Designing a minibinder against the phosphocarrier protein HPr

The target is the bacterial phosphocarrier protein HPr, of the phosphotransferase system.

Target sequence: MDNSTHTLEKTVSIVNELGLHARAAAKLAAVAGRASGGAWLISNRQAVDATSVIDILTLACSRGMTVTLKVDSAADSHILEEMAVLVNNGFGE

Starting binder sequence: MSKKTKEELIEKLLKLIEKALKEKFGFDEIDEEFKELIYSVVKRAIENYGKDSKKYLKKIRKILDRNFPDEADVIMEPLEKEFEEQ

The predicted pose of the binder on its target:
């Protein structure tokens, strides 16, 4: 049984001081853009396209908030992992 | 608007906005992360063409004013003019 093939969502916390500001949003969008299917950022039941910088900015995610990262296809599980690492790493800030 | 026509308008507006930014601020080249932001703005504006487009552009302008106060007018003016003739 391969647990990685069923992981399409990950919940992560925003840890960097400035949160999902423009540079952080651009980094997340670049990783998400490598997904073959859809990639999403979810906060408070509002989902936006994680490949779109302006869409990410509309959520106004701040330090301390919990967000959910999602991909539509199991083929993109490695992209989901990369997105989660990026967020957990505070976008390298 | 057809998919091909939308793509052509996106490319036109991207070129106009990038040229305006270079001219006003003296940029030799625009940073790739900033290009991705501009692309996302233009793409979403065109996708919302005709349906509450002015309301959507005001929402985007507020976000850009907060995040990029010096560049927001240069980015948004070509979009607002394109939709003004509706």
């Amino acid at each position: 049984m391969d647990n990685s093939t069923h992981t399409l969502e990950k919940t992560v916390s925003i840890v960097n001081e400035l949160g999902l500001h423009a540079r952080a949003a651009a980094k997340l969008a670049a990783v998400a853009g490598r997904a073959s299917g859809g990639a999403w950022l979810i906060s408070n039941r509002q989902a936006v396209d994680a490949t779109s910088v302006i869409d990410i900015l509309t959520l106004a995610c701040s330090r301390g908030m919990t967000v959910t990262l999602k991909v539509d296809s199991a083929a993109d599980s490695h992209i989901l992992e990369e997105m989660a690492v990026l967020v957990n790493n505070g976008f390298g800030e | 608007m057809s998919k091909k026509t939308k793509e052509e308008l996106i490319e036109k507006l991207l070129k106009l906005i990038e040229k305006a930014l270079k001219e006003k601020f003296g940029f030799d080249e625009i940073d790739e992360e900033f290009k991705e932001l501009i692309y996302s703005v233009v793409k979403r504006a065109i996708e919302n063409y005709g349906k509450d487009s002015k309301k959507y552009l005001k929402k985007i302008r507020k976000i850009l004013d907060r995040n990029f106060p010096d560049e927001a007018d240069v980015i948004m003016e070509p979009l607002e003019k394109e939709f003004e003739e509706q």

All structures and binding outcomes here come from computation, and none has been measured.

What does E36L + E85G do to the starting binder?

Prediction: Binding is greatly improved, and this becomes the running best. On the binder's second helix, Glu36 only grazes the target's Val53, whereas Leu36 covers Ala29, Ala30 and Val53. That nonpolar patch probably suits leucine better than a charged group. Position 85 makes no lasting contact either way.

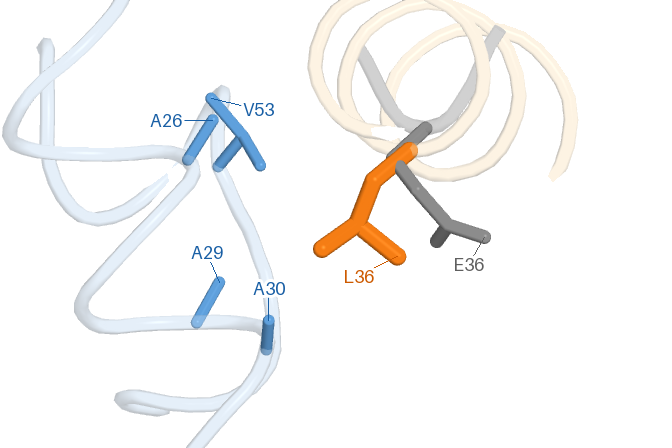
E36L beside the target's Ala29, Ala30 and Val53, with the old side chain gray, the new one orange and target residues blue. Each close-up shows one of several predicted models, with close polar atoms joined by dashes; only those that persist from model to model count as bonds in the text.

How does E33K + L37I fare on the same helix?

Prediction: The loss is large. In the running best, Glu33 forms a salt bridge with the target's Arg23, and Leu37 rests against its Val53. The variant cannot be placed reliably, but lysine may repel the arginine that glutamate attracts.

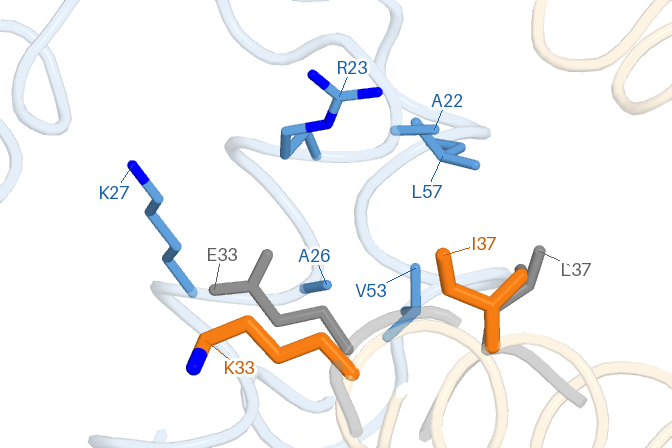
E33K + L37I near the target's Arg23, Ala26 and Val53.

What about L36R + L37I + L64F?

Prediction: Binding is sharply reduced, leaving no dependable model of the complex. Arg36 would bring charge to the target's Ala29, Ala30 and Val53, a plausible cost. The altered shapes at binder positions 37 and 64, beside the target's Val53 and Ile54, could also matter.

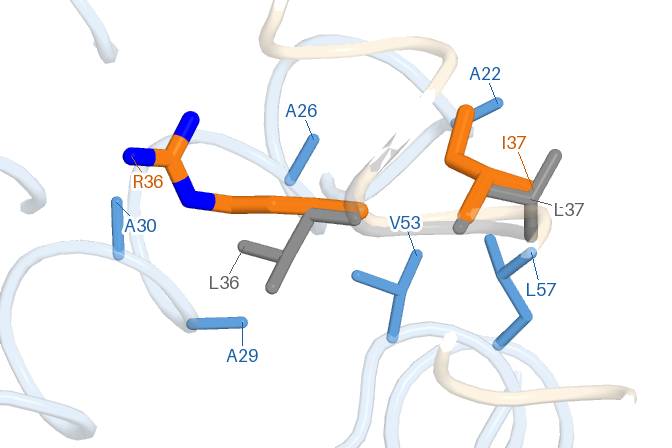
L36R + L37I by the target's Ala29, Ala30 and Val53.

Does E33A + N67L help or hurt?

Prediction: It is very harmful. Leu67, on the third helix, meets the target's Leu57 more fully than asparagine did. However, Ala33 gives up the Arg23 salt bridge, and the binder's Ile63 loses touch with Ile54 and Leu57. These losses seem to outweigh the added contact.

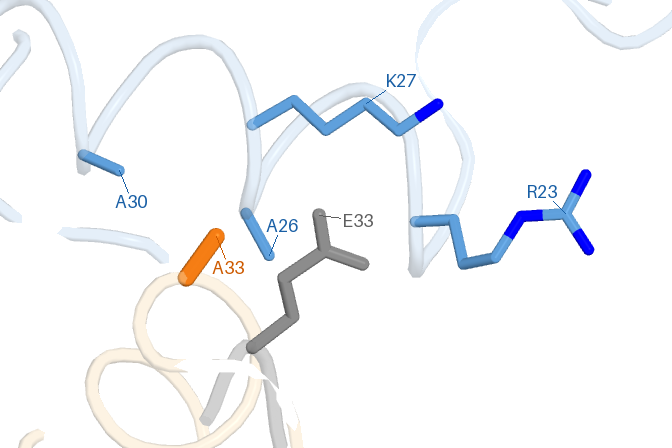
E33A opposite the target's Arg23 and Ala26.

What follows from S40Y + R44A, further along the second helix?

Prediction: The design binds more weakly. Ser40 nestles against the target's Ser52, Val53 and Ile54 and hydrogen-bonds to the Ile54 backbone, while Arg44 forms salt bridges with Asp49 and Asp55. The replacements lose these polar links, and the binder shifts, perhaps to accommodate tyrosine. Its Glu33 finds hydrogen bonds to the target's His21 and Ala22 backbone, but Leu36 leaves Ala29 and Ala30.

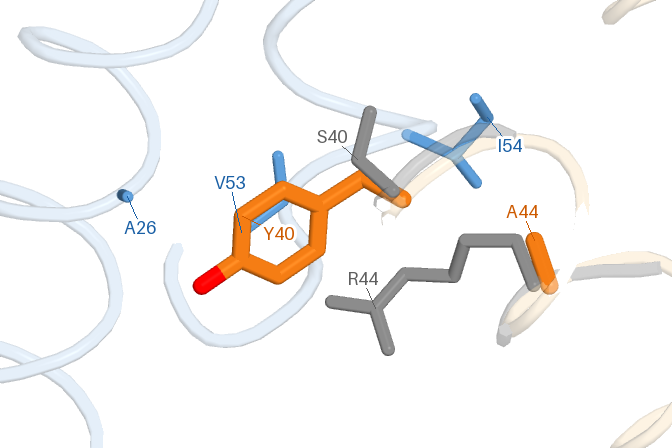
S40Y + R44A near the target's Ala26, Val53 and Ile54, with the old binder laid onto the new pose.

Where does D52G + I60Y lead?

Prediction: It boosts binding and becomes the running best. On the binder's third helix, Ile60 scarcely reaches the target's Ile54, while Tyr60 lies against it. The longer aromatic side chain probably covers this hydrophobic residue better. The binder's loop position 52 has no stable target contact before or after.

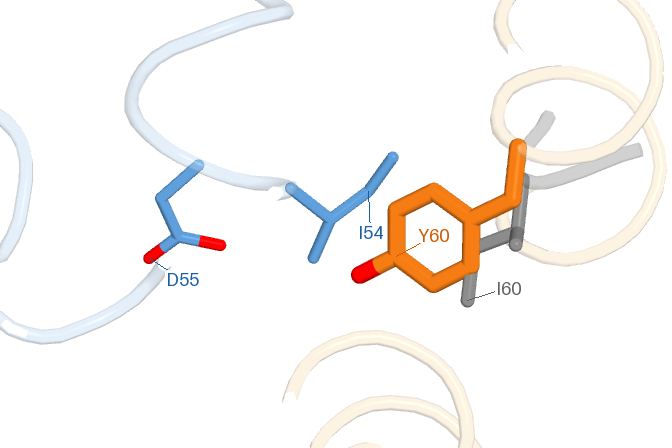
I60Y beside the target's Ile54 and Asp55.

What happens with R44E + Y60K?

Prediction: Binding is severely diminished, and the binder's placement becomes uncertain. Glu44 would face the target's Asp49 and Asp55 with a like charge, and Lys60 would remove the ring covering Ile54. Either could explain the loss.

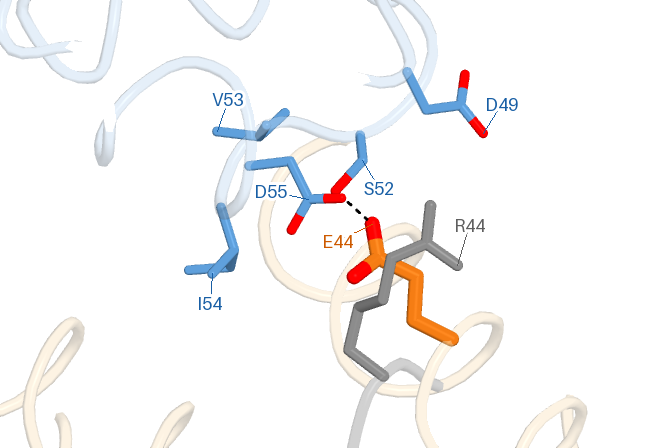
R44E near the target's Asp49 and Asp55.

How does E33L + L36F compare with the running best?

Prediction: Binding is reduced. Phe36 touches the same target residues as leucine: Ala29, Ala30 and Val53. Leu33 contacts Arg23 and Ala26 but cannot form a salt bridge, which is the likelier cost.

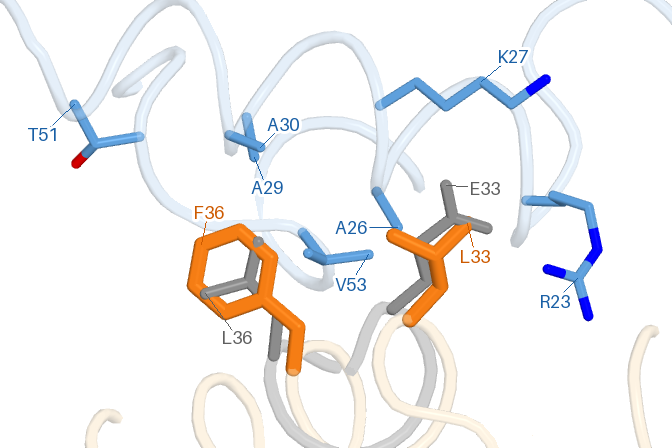
E33L + L36F against the target's Arg23, Ala26, Ala29, Ala30 and Val53.

What is the effect of I46V + S53V + I63T?

Prediction: Binding is essentially unchanged, so the running best stays. Binder positions 46 and 53 have no lasting target contacts. Thr63, on the third helix, keeps isoleucine's contacts with the target's Ile54, Leu57 and Thr58, suggesting that a smaller branched residue suffices. A new hydrogen bond from the binder's Tyr60 to the target's Asp55 brings no clear net gain.

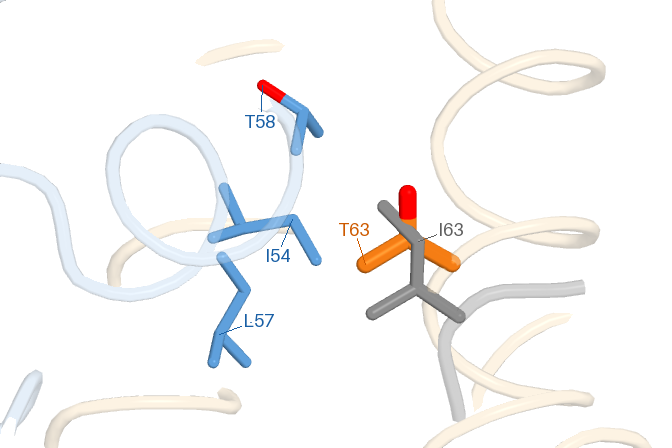
I63T among the target's Ile54, Leu57 and Thr58.

And E33Y + L36F + Y60I?

Prediction: This design binds far more weakly. Tyr33 lies along the target's Ala26 and Lys27 without the Arg23 salt bridge, Phe36 loses Ala29, and Ile60 no longer holds Ile54. The damage may be spread over all three sites.

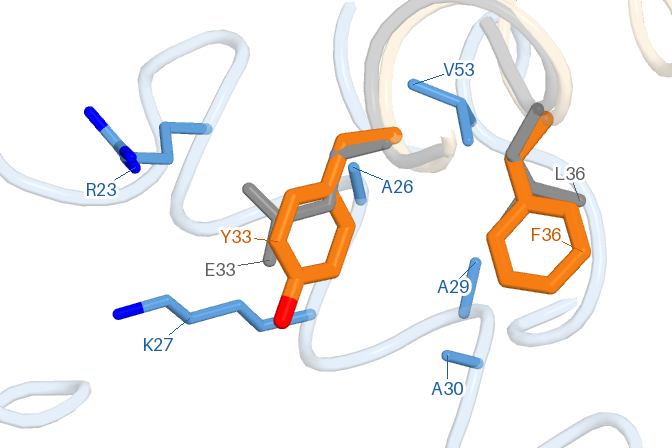
E33Y + L36F near the target's Arg23, Ala26, Lys27, Ala30 and Val53.

What comes of L37F + R44K?

Prediction: A large loss follows. Lys44 retains the salt bridges to the target's Asp49 and Asp55, and Phe37 keeps Val53 while adding Leu57, so the contacts do not explain it. The ring may fit poorly, or lysine may bridge the aspartates less well than arginine's broad guanidinium group.

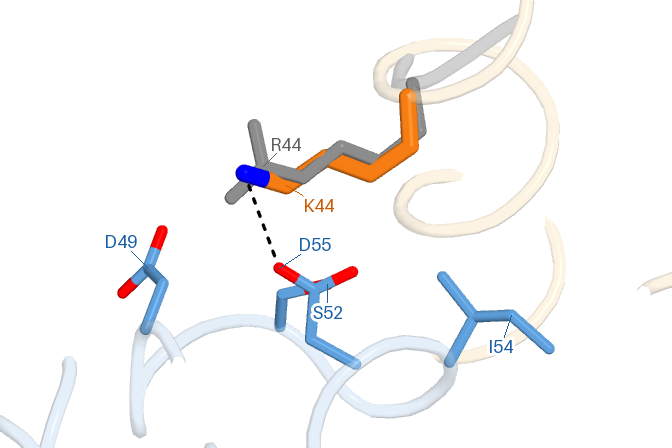
R44K with the target's Asp49, Ile54 and Asp55.

What does E33F + S40W do?

Prediction: It is highly harmful, and no convincing binding arrangement emerges. Phe33 cannot pair with the charge of the target's Arg23. Tryptophan is probably too large for serine's place against Ser52, Val53 and Ile54, and lacks its hydroxyl for the backbone hydrogen bond.

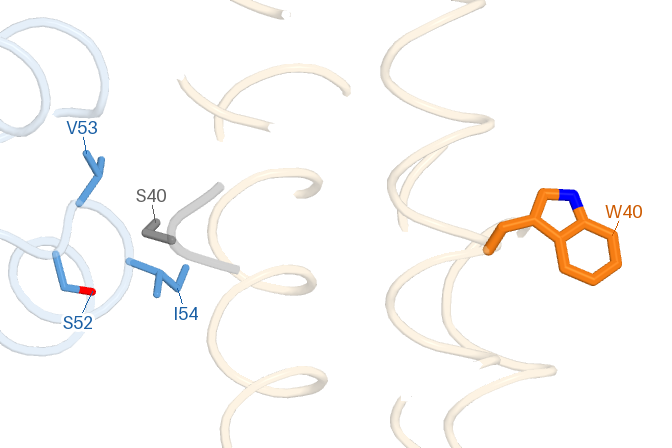
S40W by the target's Ser52, Val53 and Ile54, with the variant laid onto the earlier design's pose.

How about L36E + L37K + Y60R?

Prediction: Binding is greatly reduced, with no trustworthy placement on the target. All three changes put charge where the binder covered nonpolar target residues: Ala29, Ala30, Val53 and Ile54. Shielding those charges from water would probably be costly.

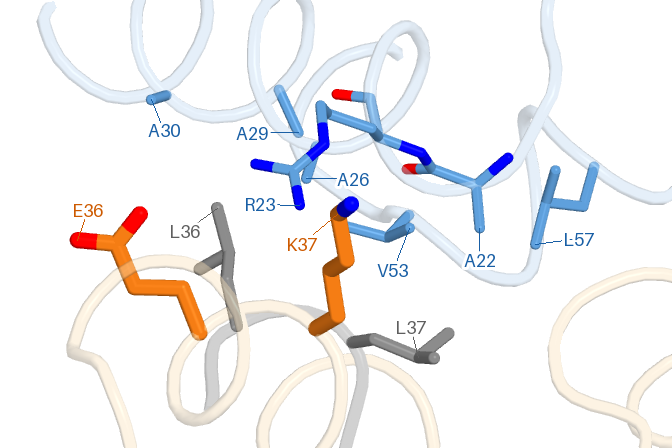
L36E + L37K near the target's Ala29, Ala30 and Val53, with the variant laid onto the earlier design's pose.

What results from E33V + L37V + Y60M?

Prediction: The changes strongly diminish binding. Val33 and Val37 keep their target neighbours, but the Arg23 salt bridge is gone and Met60 only brushes Ile54. Valine also favors helices less than the residues it replaces, which may add to the loss.

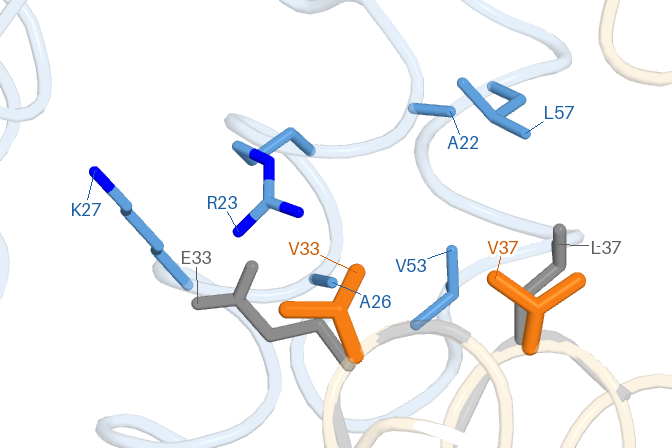
E33V + L37V opposite the target's Arg23, Ala26 and Val53.

How does the binder respond to L36F + K59Q + I63W?

Prediction: It binds much more weakly, and its position is unresolved. In the running best, Lys59 touches the target's Thr58, and Ile63 sits against Ile54, Leu57 and Thr58. Tryptophan may crowd that site. Phe36 gave defined complexes in earlier steps, so it seems less likely to be the sole cause.

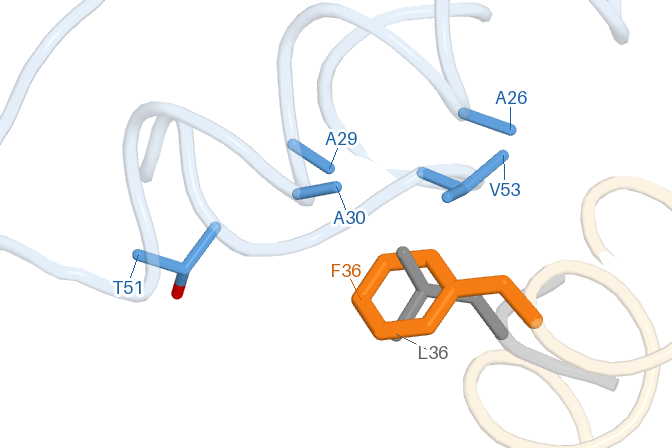
L36F beside the target's Ala29, Ala30 and Val53.

What about E11K + I63T + F68L?

Prediction: Binding is improved, making this the running best. Thr63 keeps the target's Ile54, Leu57 and Thr58, and Leu68, in a loop, keeps Ala22. The binder's Leu64 now meets Ile54 and its Asn67 meets Leu57, so smaller side chains may let the third helix settle closer. Position 11 makes no lasting contact. Since I63T also appeared in a neutral step, it cannot simply take the credit.

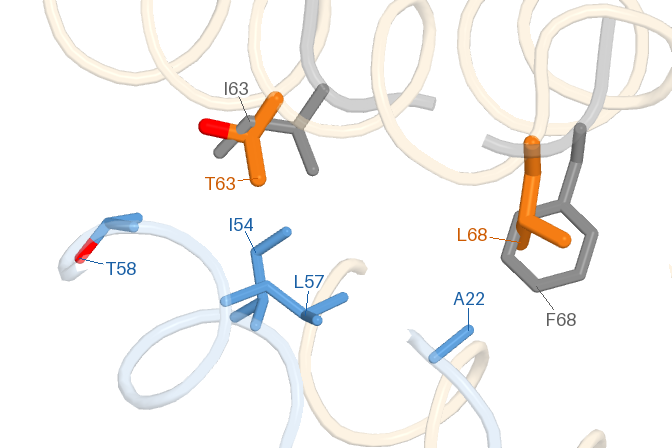
I63T + F68L with the target's Ala22, Ile54, Leu57 and Thr58.

What happens with R44M + L64A?

Prediction: The loss is large, and the complex cannot be modelled with confidence. Methionine cannot form salt bridges with the target's Asp49 and Asp55, and alanine is probably too short to replace Leu64 against Ile54.

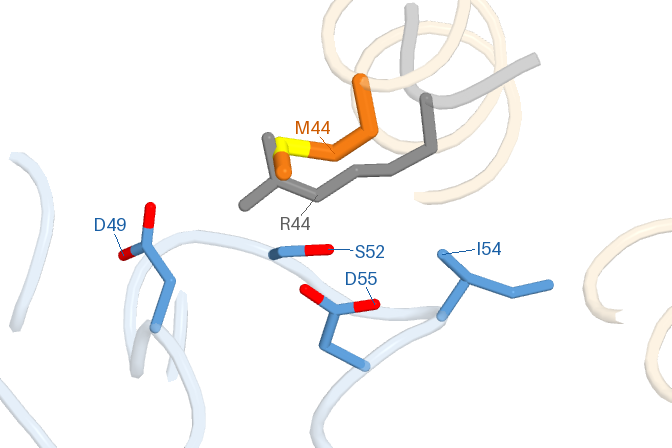
R44M near the target's Asp49, Ile54 and Asp55.

The best design overall carries E11K + E36L + D52G + I60Y + I63T + F68L + E85G. It has a confidently modelled interface and is predicted to bind far more tightly than the start.

Final binder sequence: MSKKTKEELIKKLLKLIEKALKEKFGFDEIDEEFKLLIYSVVKRAIENYGKGSKKYLKKYRKTLDRNLPDEADVIMEPLEKEFEGQ

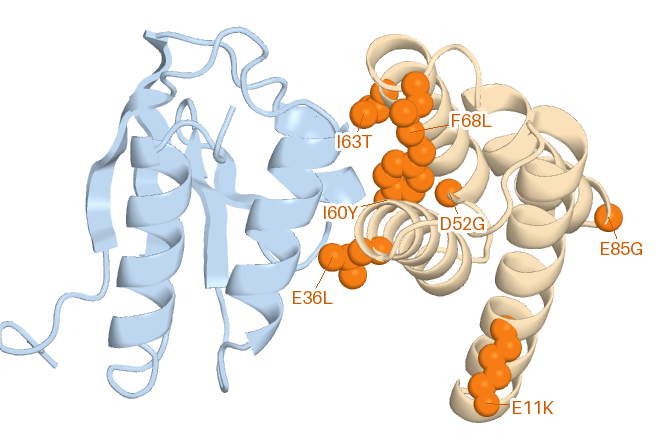
The whole final complex, with the target pale blue, the binder pale orange and side chains that differ from the start as orange spheres.

Every step combines changes, so preferences at single positions are inferences. The predictions favor a hydrophobic centre around the target's Val53 and Ile54. Binder Leu36 and Leu37 cover Val53, with Leu36 extending to Ala29 and Ala30, while Val41, Tyr60 and Leu64 surround Ile54. Position 40 appears to need a small hydrogen-bonding residue such as serine. Position 63 accepts threonine or isoleucine against the target's Ile54, Leu57 and Thr58, and Leu68 covers its Ala22.

On either side, the predictions favor complementary charges: binder Glu33 for the target's Arg23, and binder Arg44 for its Asp49 and Asp55. Every step replacing either is a predicted loss. They also argue against charge at binder positions 36, 37 and 60, bulky rings at 40 and 63, and giving up a salt bridge for extra nonpolar contact.